# Side-chain preferences at a nanobody interface with a PD-(D/E)XK endonuclease

An aspartate on a surface loop, hydrogen-bonded by three consecutive residues of the starting nanobody, distinguishes this site on the group I intron-associated PD-(D/E)XK endonuclease of *Caldifermentibacillus hisashii*. All structures and binding outcomes described here are computed, and none is measured.

Target sequence: MANEAITKGRHAELIAITALLANGWTVMEPTAPDVYDLGITRPGSTEFRRVQVKMARLRHKDGTDWVVVNGTRNNGEYYGTDEIDYFIGVHDGVAYMFKNRGLSEYWCKPSELDERWTRLDASITNLSEAI

Starting nanobody: QVQLQESGGGLVQAGGSLRLSCAASGTILSINSTGWYRQAPGKEREFVATIFNLGSTNYADSVKGRFTISRDNAKNTVYLQMNSLKPEDTAVYYCAVKLLLDVDSPEPRLYWGQGTQVTVSS

Predicted starting complex, target first:
């Protein structure tokens, strides 16, 4: 049986992969473990970009709910801007993409997610018509 | 750059309907989402509704069931159908777009229209 934490992490990665593919990105995974979960290129580009996928967490602070993406590895060190280019935070089954700025945490109010981060829409019933 | 033209605002009695339009031009193929926001006098701007490039939608709780966002891809136009209008819906309504390439920007941003006034009389 897969560990619950490992299964949830892989589920978040699959949500991110699906959302990226729906938006026309090429998606690659490293064969051996690396600092990034996914490698990607956008349509019309050959530039390799590195992505770390994170489950977002809800935090309550000062009477307000926040969606929080952790920008650190297990050892507490930040992901360097020379190591990964983007985070994808998964919140309520939706993938939100934003640039790595070298911060320890990224905080966003739920009401501002679409403004502050980039939602990768994955609601496709006919991919050939969407492209 | 993307350019936005809002229309369809006006004065309406409570219980009435209006349809707002947001026509986009310029770098349209790079649009990730188009949304409507509103700002009443003396209040902060608030989210109303968003439609994403593949058709997913999101609505503020205060407008669910009364407002419908939709898109006509042939005209590059997003609509906000506003039904069962209330005096508290009175505001300047702004169209805003988020570009797909915004993910590469050091600071995320929305591109805003000039706004259209909606006034709901009691």

Residues are numbered sequentially along each chain, not by an antibody scheme. The binder's CDR2 gathers around the aspartate, target Asp121, while CDR1 reaches the backbone of Arg119. CDR3 spans the target from Glu115 and Arg116 to Tyr86, Met97 and Arg42. Each trial is compared with the parent sequence, the best design up to that point.

## F52V/L54N

The paired mutations F52V/L54N sharply reduce predicted binding. In the parent sequence, Phe52 rests against target Asp114, Arg119 and Asp121, and Leu54 against Ala22 and Asp121. The variant cannot be placed reliably. Both mutations remove nonpolar surface, a plausible cause, but their effects cannot be separated.

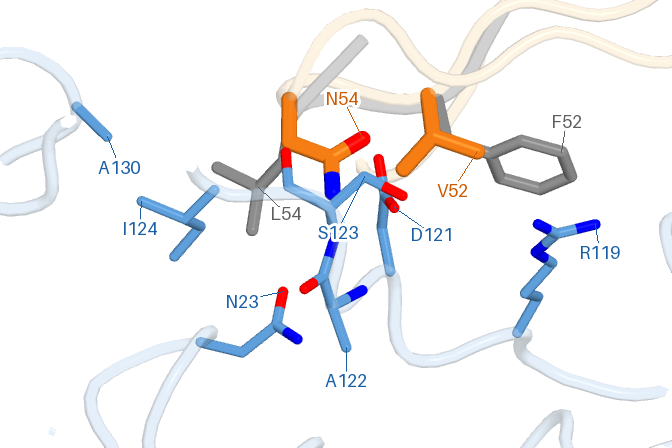
F52V/L54N laid onto the parent pose near target Arg119 and Asp121, with old side chains gray, new ones orange and target residues blue. Dashes in these pictures mark polar contacts in a single prediction; a bond that most other predictions lack is treated as absent in the text.

## N32Y

With N32Y, predicted binding is greatly reduced. Binder Asn32 hydrogen-bonds to the backbone of target Arg119, and no dependable pose emerges with tyrosine. The ring may be too large for a position so near the target's main chain.

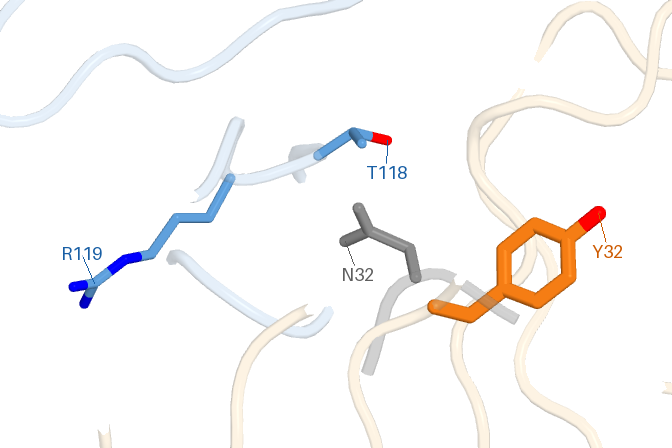
N32Y laid onto the parent pose beside target Thr118 and Arg119.

## S56R

S56R causes a large reduction in predicted binding. Binder Ser56 bonds to target Asp121 through both backbone and hydroxyl. Arginine might seem a natural partner for aspartate, yet the complex becomes uncertain, suggesting that opposite charge is not sufficient here.

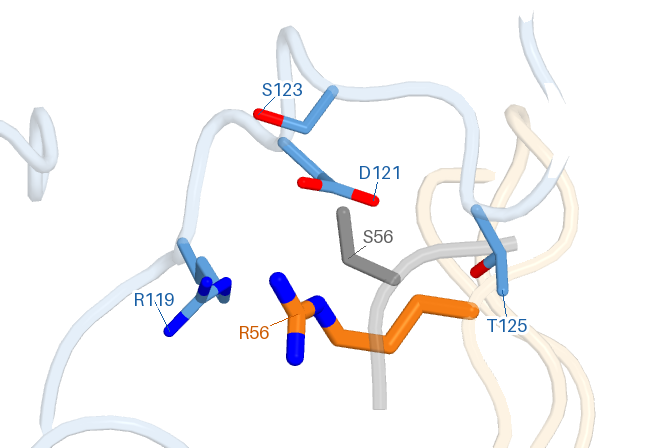
S56R with target Arg119, Asp121 and Ser123.

## L110D

Predicted binding is strongly reduced by L110D. Binder Leu110 lies against target Glu115, so aspartate would bring two negative charges together. Repulsion is a reasonable inference, although there is no reliable pose to confirm it.

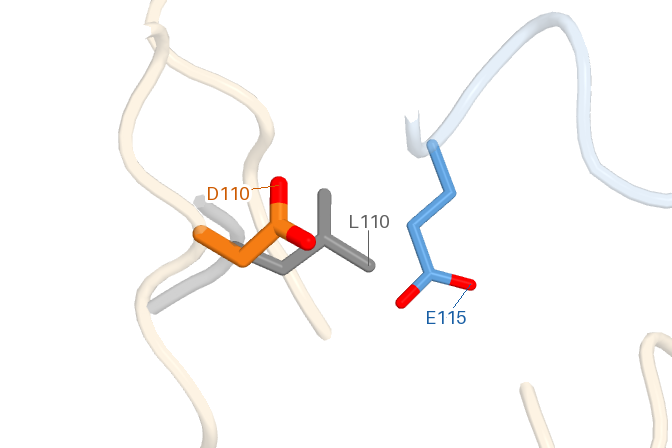
L110D laid onto the parent pose next to target Glu115.

## I31K

I31K greatly reduces predicted binding. Binder Ile31 has no persistent target contact and the variant has no trustworthy pose, so contacts do not explain the result.

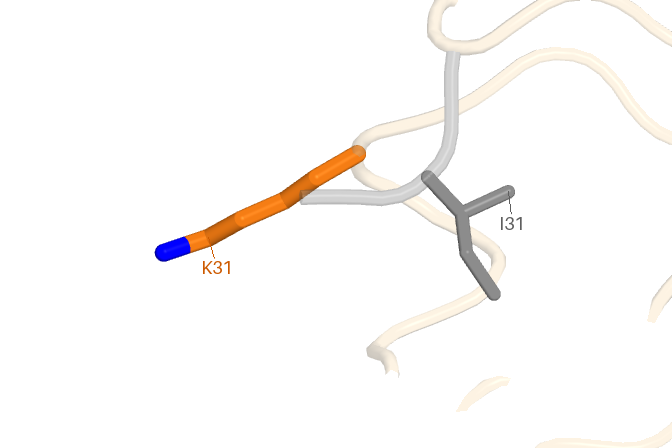
I31K laid onto the parent pose, with no target residue close enough to draw.

## L54F/S105T

Together, L54F/S105T leave predicted binding much reduced. Binder Leu54 contacts target Ala22 and Asp121, whereas Ser105 only grazes target Lys99. The more engaged position is the likelier cause, but neither mutation is isolated and the variant's placement is uncertain.

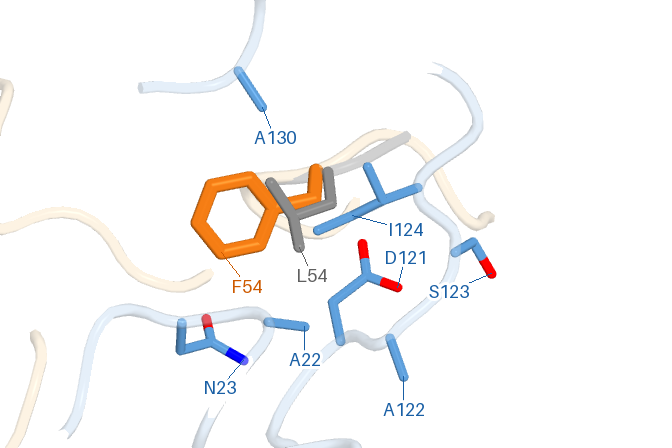
L54F laid onto the parent pose near target Ala22, Asp121 and Ala122.

## S56N

S56N reduces predicted binding. Asparagine still hydrogen-bonds to target Asp121 and packs against it, but the backbone bonds from binder residues 54, 55 and 56 to that aspartate all disappear. One side-chain bond apparently cannot replace this array.

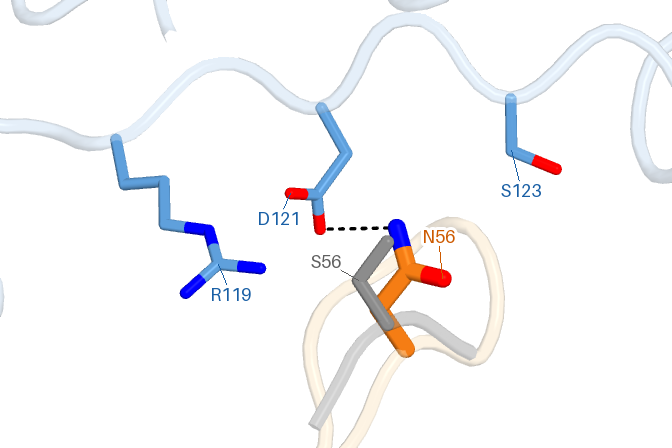
S56N with target Arg119, Asp121 and Ser123.

## V103I

V103I improves predicted binding. Binder Val103 sits against target Tyr86 and Met97, and isoleucine keeps both contacts while reaching Thr118. Its extra carbon probably fills this largely nonpolar patch more completely. The mutation is carried forward.

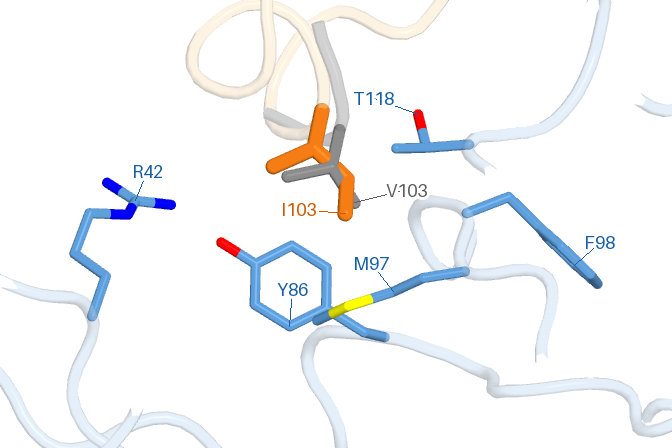
V103I among target Tyr86, Met97 and Thr118.

## L54R/L101Y/P106D

Predicted binding is improved by L54R/L101Y/P106D. Binder Arg54 retains the backbone bond to target Asp121 and adds hydrogen bonds to the backbones of Ala22 and Ser123, as suits a long side chain tipped with donors. Binder Asp106 forms a salt bridge with target Lys99 and packs against Arg101, both of which proline only brushes.

Binder Tyr101 has no steady contact in this model, where leucine lightly touches target Arg42. The contacts thus point to positions 54 and 106, without isolating either. All three mutations enter the parent sequence.

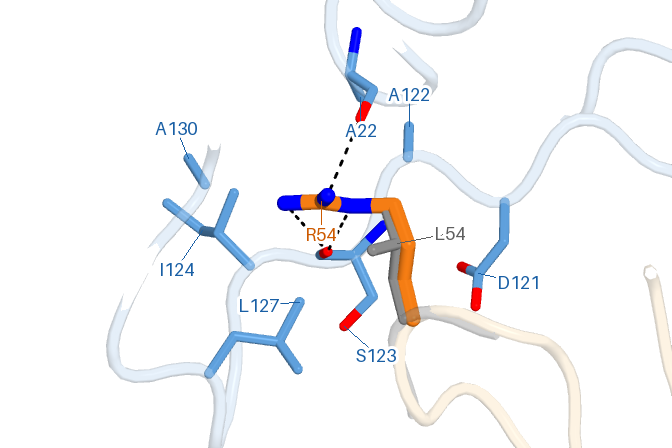
L54R with target Ala22, Asp121, Ser123 and Leu127.

## N32W

N32W sharply reduces predicted binding. Tryptophan keeps a bond to the target's Arg119 backbone and adds packing against Asn23, Thr118 and Leu120. However, binder Asn53 loses its bond to target Asn23, and Phe52 and Arg54 each lose a contact with Asp121. Bulk here seems to displace CDR2, which would also fit N32Y.

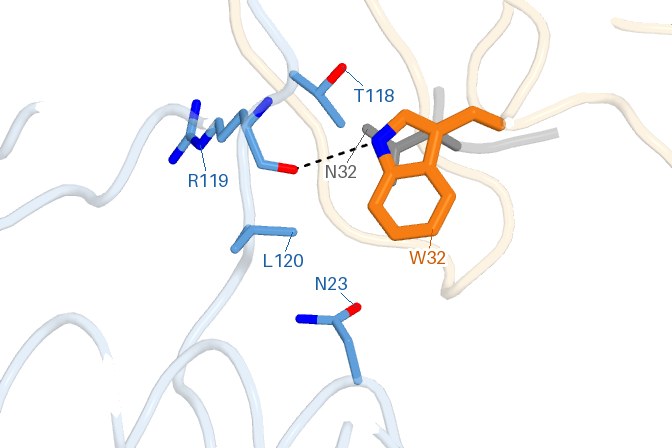
N32W among target Asn23, Thr118, Arg119 and Leu120.

## I103M

After I103M, predicted binding is essentially unchanged. Methionine preserves contact with target Tyr86, Met97 and Thr118 but misses Trp25, which isoleucine now reaches. Elsewhere, gained hydrogen bonds may offset lost packing. The parent sequence keeps Ile103.

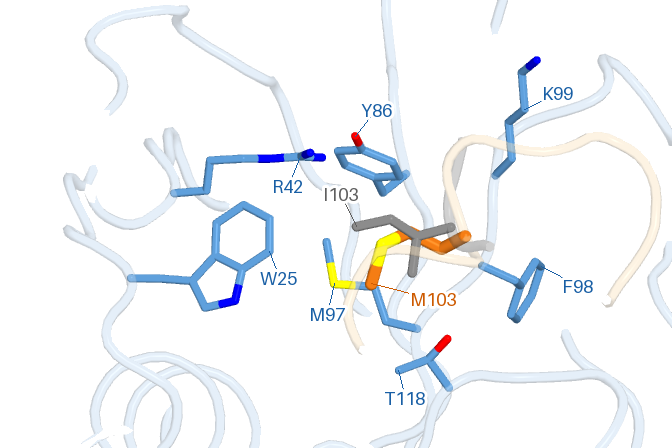
I103M with target Trp25, Tyr86, Met97 and Thr118.

## D104N/D106F

The combination D104N/D106F reduces predicted binding. Binder Asp104 forms a salt bridge with target Arg42 and hydrogen bonds with Tyr86 and Lys99, whereas asparagine merely skims Arg42. Phe106 gives up the contacts with target Lys99 and Arg101. This basic region probably favors acidic partners, though each mutation's share is unknown.

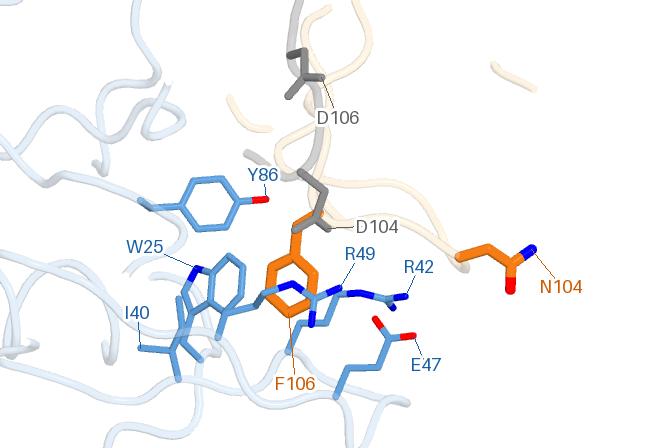
D104N/D106F, with the old binder laid onto the new pose, near target Arg42 and Tyr86.

## P108K

Predicted binding is reduced with P108K. Both side chains lie against target Arg116, and nearby contacts show mixed gains and losses that offer no clear explanation. Proline's rigidity may help shape CDR3.

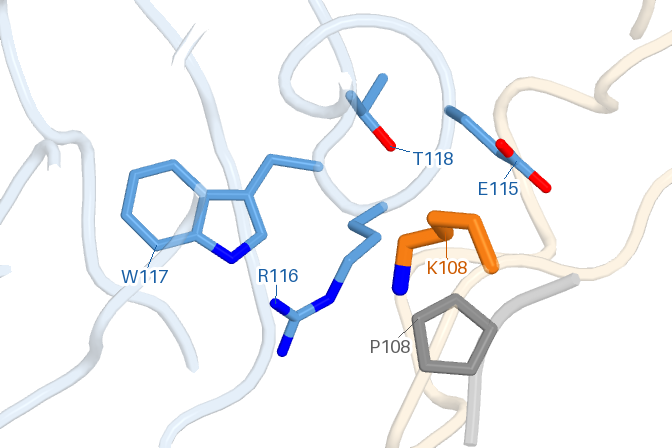
P108K beside target Glu115, Arg116 and Trp117.

## S56W/K98F

S56W/K98F brings a steep reduction in predicted binding. In the parent sequence, Ser56 bonds to target Asp121 and Lys98 to the backbone of Glu115. The variant has no reliable pose. Phenylalanine cannot replace lysine's hydrogen bond and tryptophan may crowd CDR2, so either could be responsible.

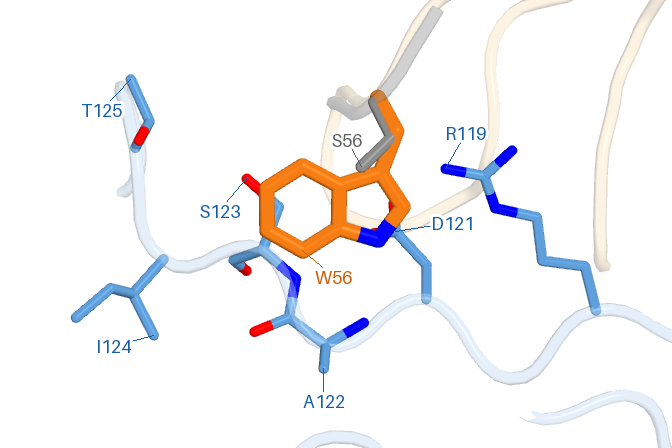
S56W laid onto the parent pose near target Arg119, Asp121 and Ser123.

## F52L/N53F/G55D

With F52L/N53F/G55D, predicted binding is severely reduced, and no convincing complex is modelled. The binder loses the Phe52 ring and the Asn53 amide that bonds to target Asn23. It also gains a carboxylate where Gly55 approaches target Asp121. Any of these changes could disrupt CDR2's fit.

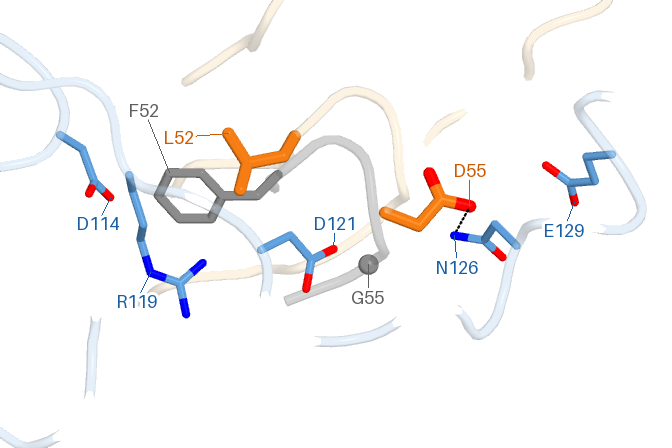
F52L/G55D with target Asp114, Arg119 and Asp121.

## S56F/L110K

Pairing S56F/L110K improves predicted binding. Binder Phe56 gives up serine's hydroxyl bond but keeps the backbone bond to target Asp121 and lies against Arg119, a common partner for aromatic rings. Binder Lys110 turns a packing contact with target Glu115 into a salt bridge, and framework Tyr37 also engages that glutamate.

The contrast with L110D suggests a preference for positive charge at position 110, although neither new mutation is tested alone. Both are carried forward.

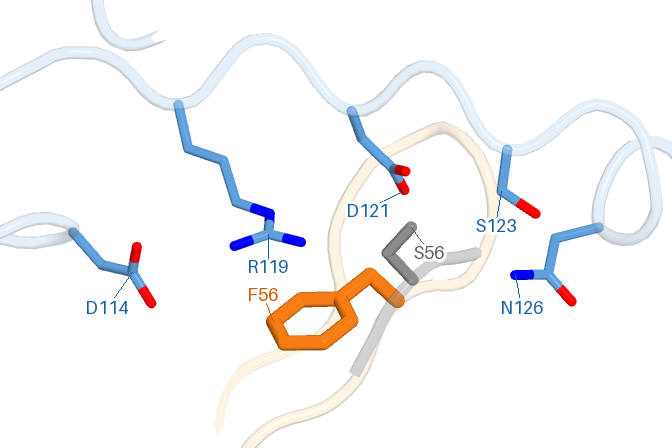
S56F with target Asp114, Arg119 and Asp121.

## F52Y/R54A/G55A

Predicted binding is greatly reduced by F52Y/R54A/G55A. Binder Tyr52 still meets target Asp114 and Arg119 but no longer Asp121, Ala54 keeps only packing against Asp121, and Ala55 has no steady contact. The backbone bonds to Asp121 vanish, as with S56N, a likely cause that cannot be assigned to one mutation.

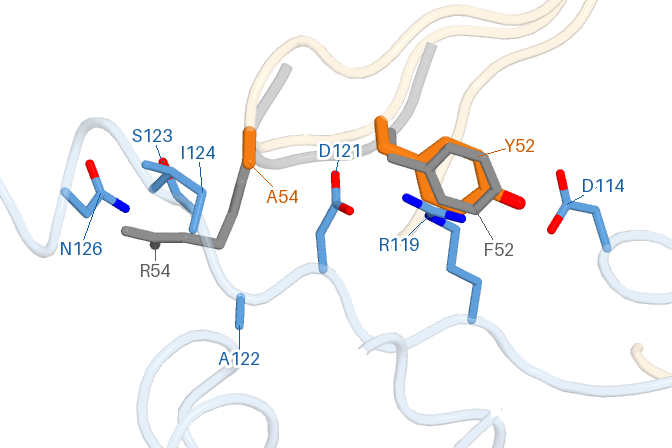
F52Y/R54A with target Asp114, Arg119, Asp121 and Ser123.

## F52A

F52A strongly reduces predicted binding. Alanine scarcely reaches target Asp114 and Arg119 and loses Asp121. Binder Asn53 and Arg54 also release target Asn23 and Ala22, respectively, suggesting that the ring positions its neighbors as well as covering target surface.

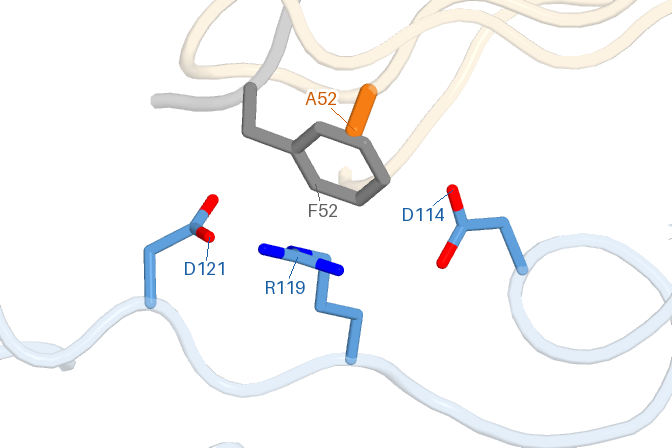
F52A with target Asp114, Arg119 and Asp121.

## L54R/S56F/L101Y/V103I/P106D/L110K

The best design carries L54R/S56F/L101Y/V103I/P106D/L110K. Its predicted binding is greatly improved over the start, and its interface is modelled with confidence.

Final sequence: QVQLQESGGGLVQAGGSLRLSCAASGTILSINSTGWYRQAPGKEREFVATIFNRGFTNYADSVKGRFTISRDNAKNTVYLQMNSLKPEDTAVYYCAVKLLYDIDSDEPRKYWGQGTQVTVSS

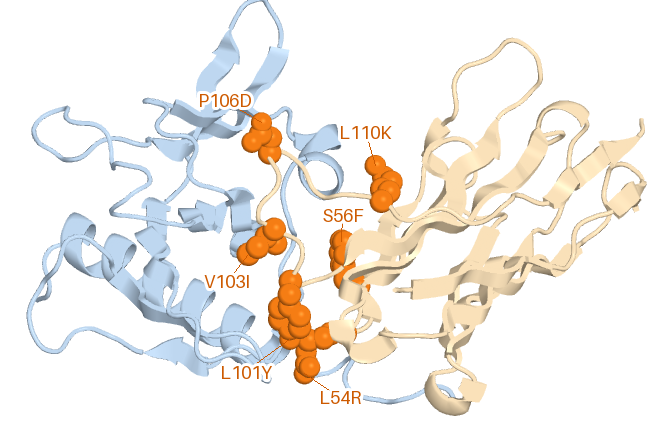
The whole final complex, with the target pale blue, the binder pale orange and side chains that differ from the start as orange spheres.

In this complex, binder Tyr101 hydrogen-bonds to the backbone of target Asn23 and rests against Trp25, Arg42 and Pro43. These contacts are absent when the mutation first appears, so its contribution remains uncertain.

## What the target asks of a binder

The predictions favor a CDR2 whose backbone at positions 54 to 56 hydrogen-bonds to target Asp121. Phe52 has the clearest individual support, accompanied in the best design by Asn53, a long hydrogen-bond donor at 54, glycine at 55 and phenylalanine at 56. In CDR1, Ile31 and the compact Asn32 are preferred to the replacements tried.

In CDR3, the models favor a nonpolar residue at 103, isoleucine or methionine, against target Tyr86 and Met97, and proline at 108. The favored charges mirror the target's: aspartates at 104 and 106 near its Arg42 and Lys99, and lysines at 98 and 110 near its Glu115. Most of the evidence on charge comes from combined mutations.

The predictions disfavor large aromatics at binder position 32, lysine at 31 or 108, loss of the ring at 52, arginine or asparagine at 56, and aspartate at 110. More generally, they favor added contacts only while the backbone bonds around target Asp121 are preserved.